The target is a helix-turn-helix transcriptional regulator from Rhizobiaceae.

Target sequence: MSSYEANTPAQVHQFPDILALGIVQLLDEADKHIGDPDAVRSCLDRARAMLRAPDVSHRKLADSRMARWQVKRVVDHVRENIDTTIRCEDLANLCRLSVSHFSKVFRQTFDTSPHAYVLEMRIEHAKRLLMETDEPLALIALACGLSDQSHFSRSFRHQTGETPRAWRRKCSRFGC

Starting minibinder sequence: SPRRERMALLRQILAILDQMAQELLKRPEGEEKDRIRREIIKEWRAHQRELSKLEAEDARDAA

The predicted pose of the binder on its target:
């Protein structure tokens, strides 16, 4: 036994080691974005933290959540592009992550999928437009990047409990 | 009056833009749909601002 790191870790089993996978993904991410010093440093710092952590729970938590800069990039991008197509691949690229890894850490951070989060933000934007403007529902659906009026109405009702038209009528009467 | 004639034209333009928005929503998502939606929204909001201004002027003059 030459050193502590030379010993096989206890979690080397039939399934991919989450620690090893996470470190490989961080190193691949750093290489992919070598021209972005903040992203490279973040990847290396996270890899070091994973290697230095004494227990698996700490490593899983560090691997399981988005960093603050990743959250900011996603939130800002969704807000700025709410009226257009938002692809999960684009969000993953902003975070310097693979799509599969992004989807997992996003859900653990936001408690919802990327698709459901974007839809929620679109409906919140629609609420503001319904309250603050006289724009017809088709214009509001377009301004919120929604794919059709039926999907808009169903999603709006699902999130708020009422149709967009009923919401606007209620807000007119009660000054929401 | 010229003002009320302009207001009527603006309402017609806004109705056409609403129809165009309804037709655009039926199209597949993509860069062309994104470009056209921004143009329709831009035109709607510009004409609605003018209509709102004229409506306020009309209400003041009627008072």
């Amino acid at each position: 036994m030459s050193s502590y790191e030379a010993n096989t870790p206890a979690q080397v089993h039939q399934f991919p080691d989450i620690l090893a996978l996470g470190i490989v993904q961080l190193l691949d991410e750093a290489d992919k974005h070598i021209g972005d010093p903040d992203a490279v440093r973040s990847c290396l710092d996270r890899a070091r933290a994973m290697l230095r952590a004494p227990d698996v729970s700490h490593r899983k938590l560090a691997d399981s959540r988005m960093a603050r800069w990743q959250v900011k990039r996603v939130v800002d991008h969704v807000r700025e592009n709410i009226d257009t197509t938002i692809r999960c691949e684009d969000l993953a690229n902003l975070c310097r992550l693979s799509v599969s890894h992004f989807s997992k850490v996003f859900r653990q951070t936001f408690d919802t999928s990327p698709h459901a989060y974007v839809l929620e933000m679109r409906i919140e934007h629609a609420k503001r437009l319904l309250m603050e403007t006289d724009e017809p529902l088709a214009l509001i659906a377009l301004a919120c990047g929604l794919s059709d009026q039926s999907h808009f109405s169903r999603s709006f009702r699902h999130q708020t409990g009422e149709t967009p038209r009923a919401w606007r009528r209620k807000c007119s009467r009660f000054g929401c | 009056s010229p003002r009320r004639e302009r207001m009527a034209l603006l309402r017609q333009i806004l109705a056409i833009l609403d129809q165009m928005a309804q037709e655009l929503l039926k199209r597949p998502e993509g860069e062309e749909k994104d470009r056209i939606r921004r143009e329709i929204i831009k035109e709607w909001r510009a004409h609605q601002r003018e209509l709102s201004k004229l409506e306020a002027e009309d209400a003041r003059d009627a008072a």

Every structure and outcome below is computed, and none has been confirmed by experiment.

## Trial 1: R38K

What happens when R38K is made in the second helix of the starting binder?

Predicted affinity is essentially unchanged, and the starting design remains the incumbent. Binder R38 only grazes target D83 and T84, and lysine does the same. Nearby, binder R37 gains a hydrogen bond to the backbone of target L142, with no evident benefit. Both side chains are long and positively charged, which probably makes them interchangeable in so loose a contact.

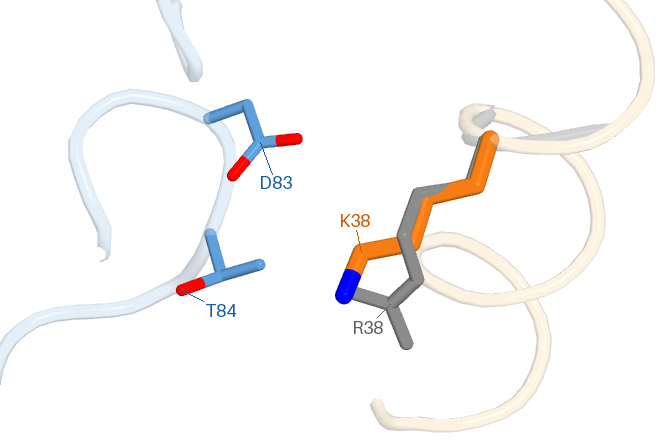
R38K beside target D83 and T84, with the old side chain in gray, the new one in orange and target residues in blue. Dashes in these pictures mark polar contacts in a single prediction; a bond that most other predictions lack is treated as absent in the text.

## Trial 2: W44Y

How does the binder respond to W44Y, farther along helix 2?

The calculation favors this replacement, and the variant becomes the incumbent. The tryptophan lies against target E135, P136 and L139. Tyrosine keeps the contacts with P136 and L139 and gives up the one with E135, while binder R37 comes to rest against target G145. A single aromatic ring seems sufficient to cover the nonpolar proline and leucine, and its smaller bulk may let the helix settle more comfortably.

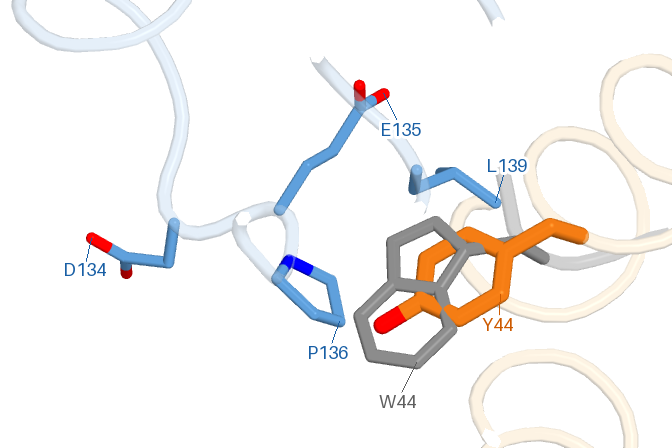
W44Y with target D134, E135, P136 and L139.

## Trial 3: E43L

What is the effect of E43L, which puts a nonpolar side chain in place of an acidic one on helix 2?

It is predicted to weaken binding, so the incumbent keeps E43. The glutamate has no lasting contact with the target, yet the leucine variant cannot be placed on the target with confidence. The contacts do not explain this result. One possibility is that the glutamate supports the binder's own structure.

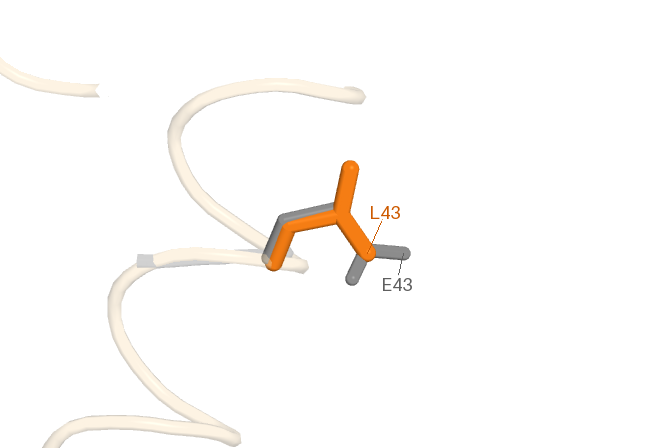
E43L overlaid on the earlier design's pose, with no target residue near enough to be drawn.

## Trial 4: I40V

What follows from trimming one carbon from a helix 2 side chain with I40V?

Predicted affinity is lower, and I40 stays. The isoleucine makes only glancing contact with target L139 and L142, and the valine variant has no reliable modelled position on the target. The extra carbon may help fill the edge of this nonpolar patch or brace the binder's helices against each other, although such light contacts cannot establish either explanation.

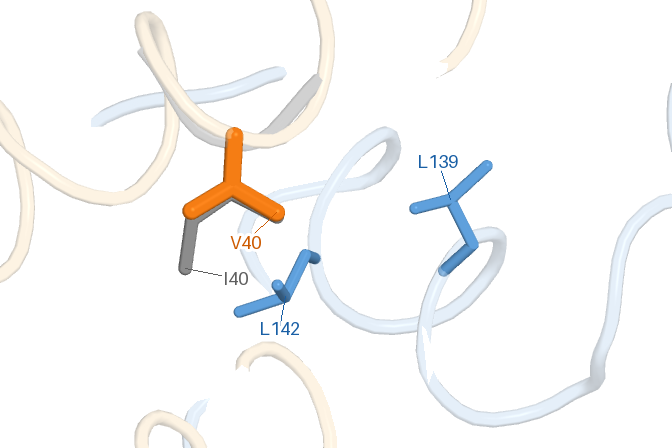
I40V next to target L139 and L142.

## Trial 5: L25R, E29M and D34E

How does the design fare with L25R in helix 1, E29M in the connecting loop and D34E in helix 2, all at once?

The combination is strongly disfavored by the calculation, and none of it is kept. In the incumbent, binder L25 sits against target A138, A141, L142 and D148, and binder E29 touches target S147. Binder D34 hydrogen-bonds to target T84 and T85, including the T85 backbone. For the variant, the way the two proteins meet is uncertain.

Each replacement has a plausible cost. Arginine brings charge to a largely nonpolar patch, methionine removes a carboxylate beside a serine, and glutamate may overreach the threonines. Because they arrive together, the loss cannot be assigned to any one of them.

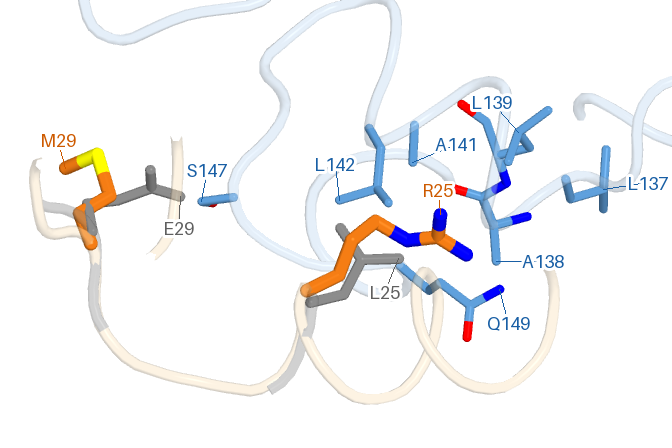
L25R and E29M overlaid on the earlier design's pose, with target L137, A138, L139, A141, L142, S147 and Q149.

## Trial 6: E29D

What does E29D do in the loop between the binder's helices?

This replacement is expected to enhance affinity, and it joins W44Y in the incumbent. Glutamate simply rests against target S147, whereas aspartate forms a hydrogen bond with it. The charge is the same, so the gain probably comes from geometry. The shorter side chain has less freedom to move and appears to hold its carboxylate at a suitable distance from the serine.

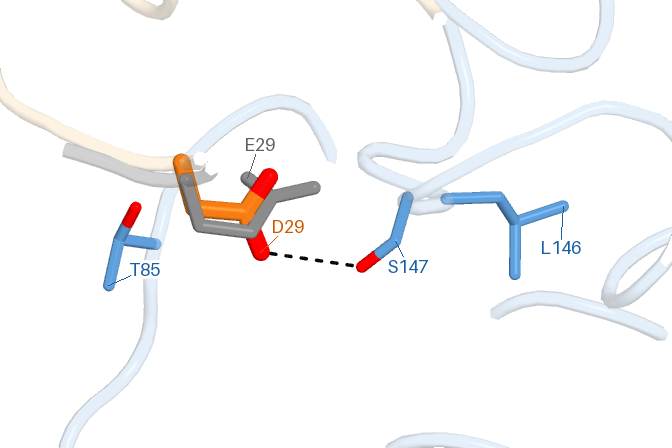
E29D with target T85, L146 and S147.

## Trial 7: I41V

What comes of I41V, in the middle of the face that helix 2 presents to the target?

Predicted affinity is much higher, and V41 is carried forward. Isoleucine contacts target L142 and A143. Valine, although smaller, keeps both and also reaches L139. Binder R37 meanwhile gains a hydrogen bond to the backbone of target L146.

A reasonable inference is that isoleucine is a little too bulky here and that valine lets the helix seat more snugly. The same replacement at neighboring position 40 is disfavored, so side-chain size has to be judged site by site.

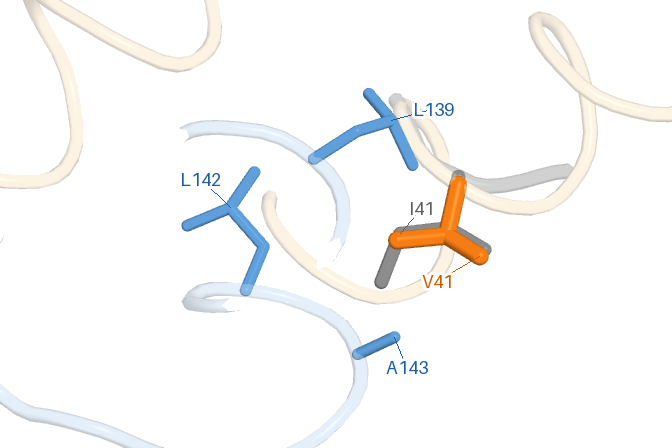
I41V against target L139, L142 and A143.

## Trial 8: E43A

How does the incumbent respond when E43A puts a small, helix-friendly residue at position 43?

The replacement is predicted to weaken binding substantially, and E43 is retained. Neither glutamate nor alanine makes a persistent contact with the target. Binder R45 stops packing against target E135, but that alone is a thin explanation for so large an effect. With both leucine and alanine disfavored, the glutamate's charge or polarity may matter indirectly, perhaps through interactions within the binder.

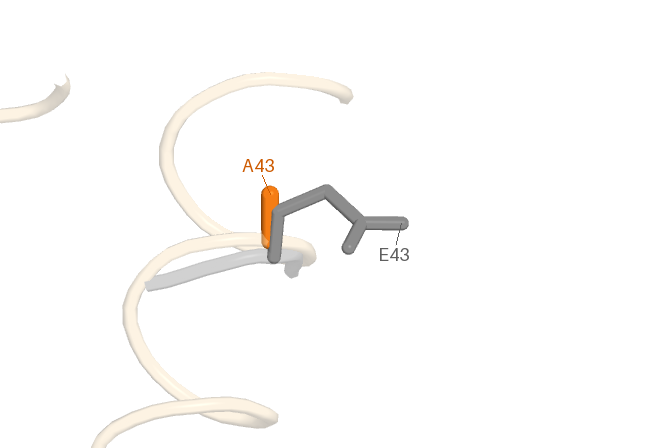
E43A, with no target residue close enough to be shown.

## Trial 9: L9E, M20Q and E39A

What is the result of combining L9E and M20Q in helix 1 with E39A in helix 2?

Together they are favored by the calculation, and all three enter the incumbent. None of these positions engages the target consistently, before or after. The only contact to change is the packing of binder R45 against target E135, which is lost. That also happens in trial 8, with the opposite outcome, so it is a poor guide.

The contacts leave this gain unexplained. More polar side chains at 9 and 20 might suit solvent exposure, and alanine at 39 might steady the helix, but no single replacement can be credited.

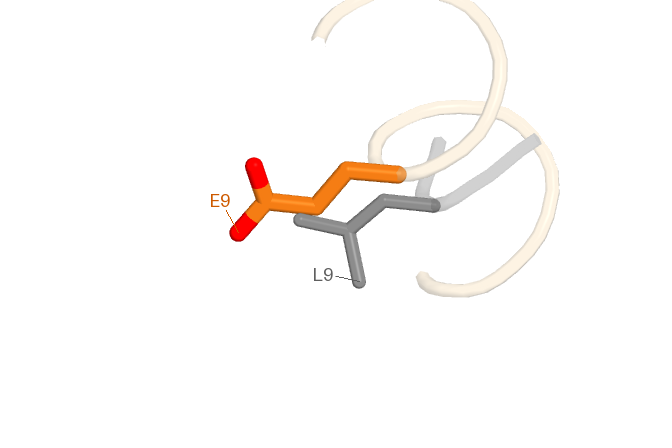
L9E, with no target residue within drawing distance.

## Trial 10: R37H

What happens when R37H places a histidine on the target-facing side of helix 2?

A large reduction in affinity is expected, so the incumbent keeps R37. The arginine hydrogen-bonds to the backbone of target D83, L142 and L146 and lies against L142 and G145. Histidine bonds to both the backbone and side chain of D83 and still touches L142, but it loses the backbone bonds to L142 and L146 and the contact with G145.

Other contacts disappear too: binder A21 with target L142, binder D29 with target S147, and the bond from binder D34 to the target T85 side chain. New packing of binder Y44 and R45 against target E135 does not compensate. Histidine probably lacks the reach and the spread of hydrogen-bond donors that let arginine join separate stretches of target backbone.

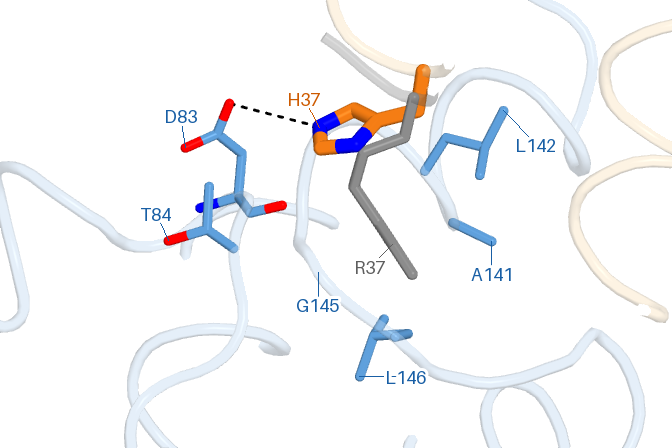
R37H with target D83, T84, A141, L142, G145 and L146.

## Trial 11: D34L

What is the effect of D34L, near the start of helix 2?

The calculation disfavors it, and D34 stays. Aspartate rests against target T84 and hydrogen-bonds to both the backbone and side chain of T85. Leucine preserves the T84 contact, but its side chain cannot form hydrogen bonds.

The binder also loses the bond from D29 to target S147, the bond from R37 to the target L146 backbone and the packing of R38 against target T84, while R45 gains packing against target E135. This suggests that the aspartate helps to position the surrounding polar contacts.

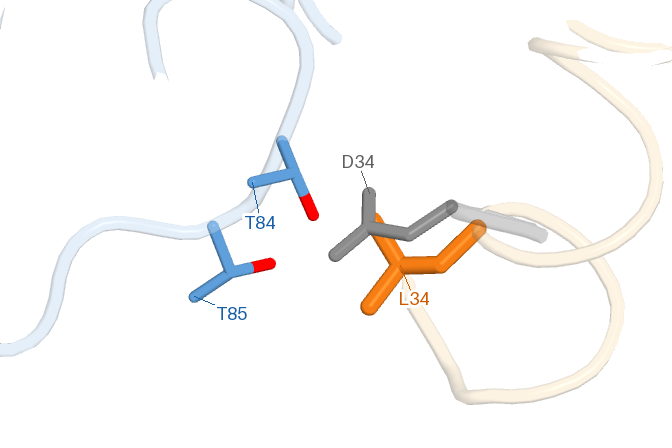
D34L beside target T84 and T85.

## Trial 12: R37M

How does R37M, with its long, flexible and uncharged side chain, compare with the incumbent?

Predicted affinity is far lower, and the replacement is dropped. The prediction finds no dependable arrangement of the complex. Methionine could in principle imitate the arginine's packing against target L142 and G145, but it has no donors for the backbone carbonyls of D83, L142 and L146. Length and nonpolar contact appear insufficient at this position.

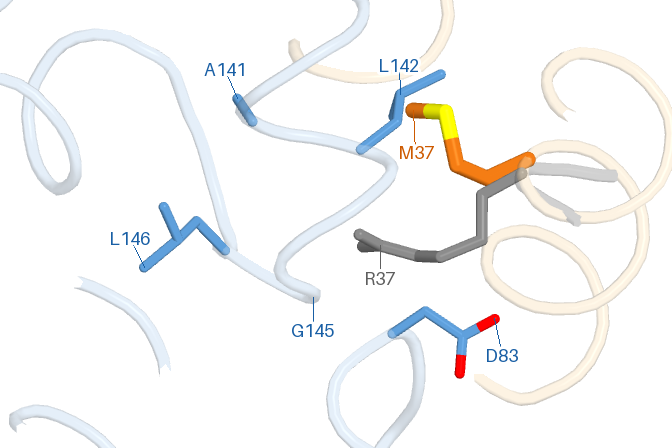
R37M overlaid on the earlier design's pose, with target D83, A141, L142, G145 and L146.

## Trial 13: R38T, I40V and Y44M

What happens when helix 2 takes R38T, I40V and Y44M together?

This set is predicted to weaken binding greatly, and the incumbent is unchanged. By this stage binder R38 lies against target D83 and T84 and forms a salt bridge with D83, whereas threonine has no stable contact. Binder I40 now packs against target L142, which valine only brushes. At position 44, methionine keeps target L139 but loses P136.

Helix 1 loosens as well, with binder D18, A21 and L25 losing contact with target P136, A138 and A141, respectively. I40V is disfavored alone in trial 4 and may contribute, but the share of each replacement is unknown.

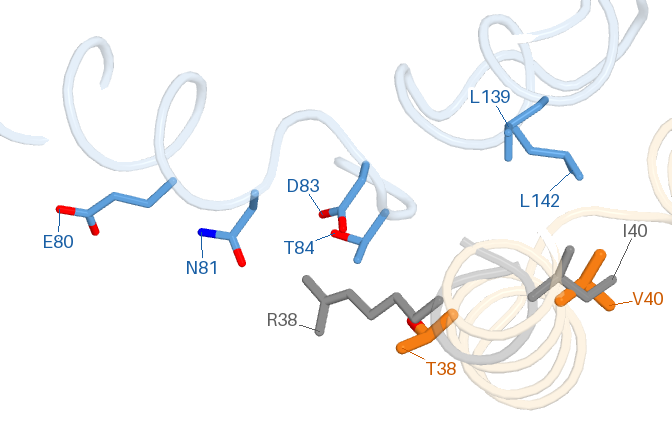
R38T and I40V with target E80, N81, D83, T84, L139 and L142.

## Trial 14: R37E

What does reversing the charge with R37E do?

It is strongly disfavored by the calculation, so R37 remains. The variant yields no trustworthy model of the complex. Arginine donates hydrogen bonds to the backbone of target D83, L142 and L146, whereas glutamate is an acceptor, like the carbonyl oxygens it would face. Its negative charge would also lie near target D83, which may add repulsion to the loss of those bonds.

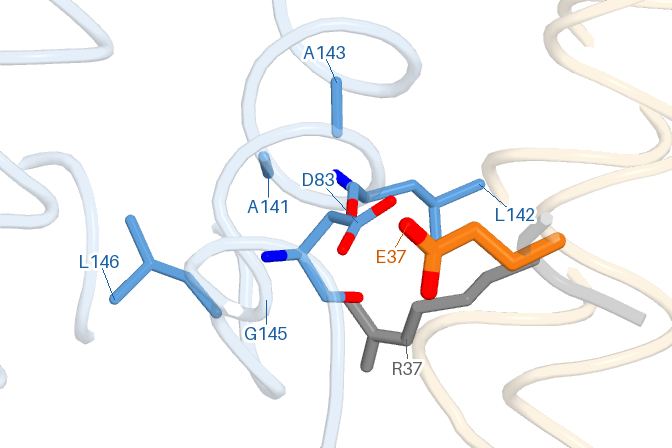
R37E overlaid on the earlier design's pose, with target D83, A141, L142, A143, G145 and L146.

## Trial 15: D34R

How does the design fare with D34R, which puts a long, basic side chain beside the target's threonines?

The replacement is expected to reduce affinity sharply and is not kept. Arginine still touches target T84 but makes none of the aspartate's hydrogen bonds to T85. Binder D29 loses its bond to target S147 and binder L25 leaves target Q149, while binder Y44 and R45 gain packing against target E135. Taken with D34L, this suggests that the site calls for a compact hydrogen-bond acceptor, a role neither leucine nor arginine can fill.

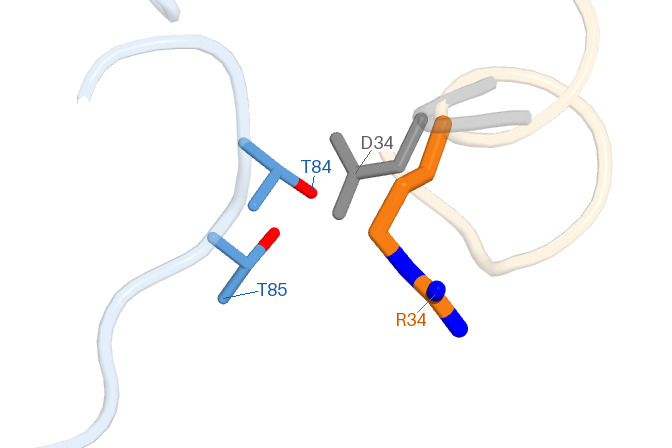
D34R beside target T84 and T85.

## Trial 16: R37I

What follows from R37I, which introduces a branched, nonpolar side chain?

Predicted affinity falls a long way, and the incumbent stands. The variant's placement on the target is unresolved. Isoleucine might suit target L142, but it cannot supply the arginine's bonds to the backbone of D83, L142 and L146. Histidine, methionine, glutamate and isoleucine all fare much worse here, which points to a need for both arginine's reach and its hydrogen-bonding tip.

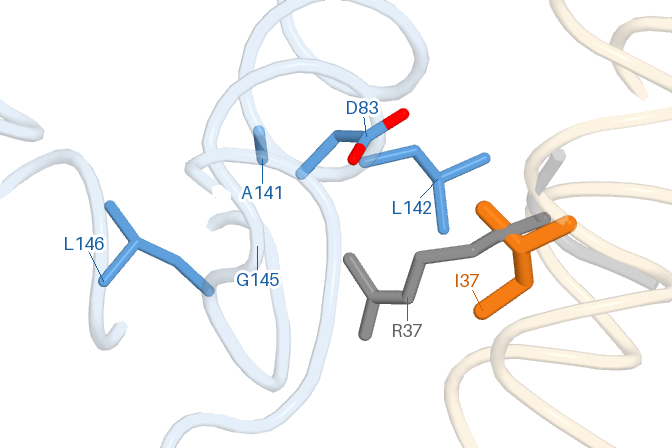
R37I overlaid on the earlier design's pose, with target D83, A141, L142, G145 and L146.

## What the predictions favor

The best design overall is the incumbent from trial 9, carrying L9E, M20Q, E29D, E39A, I41V and W44Y. Its interface is modelled with confidence, and its predicted affinity is much higher than that of the starting binder.

Final sequence: SPRRERMAELRQILAILDQQAQELLKRPDGEEKDRIRRAIVKEYRAHQRELSKLEAEDARDAA

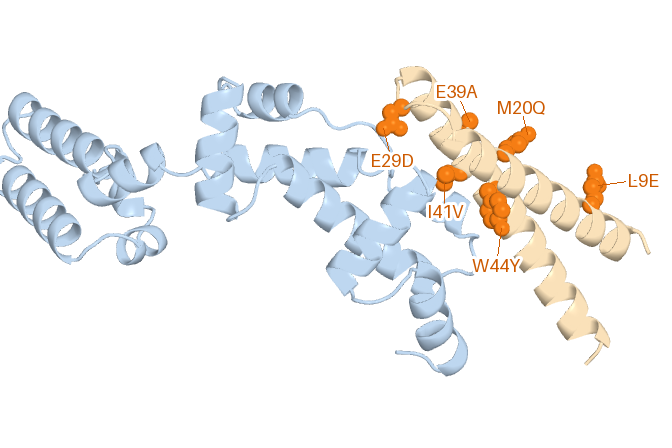
The whole final complex, with the target in pale blue, the binder in pale orange and side chains that differ from the start as orange spheres.

The predictions favor well-fitted nonpolar side chains over the target surface formed by P136, A138, L139, A141, L142 and A143. Binder A21, L24 and L25 cover it from helix 1, with D18 against P136, though none of these is tested alone. From helix 2, the preferred residues are isoleucine at 40, the smaller valine at 41 and tyrosine rather than tryptophan at 44.

Along the target's loops, the predictions favor precise hydrogen bonding. Binder R37 is central, linking the backbone of target D83, L142 and L146. Short acidic side chains suit binder position 34, facing target T85, and position 29, facing target S147, whose backbone also bonds to binder K33. Binder R38 and R45 form salt bridges with target D83 and E135, and lysine is tolerated at 38 in the starting design.

The changes to avoid, on these calculations, are replacing binder R37, putting a nonpolar or basic residue at 34, shortening I40 and exchanging E43 for leucine or alanine. E43 makes no steady contact with the target, so a position outside the interface should not be assumed free to change.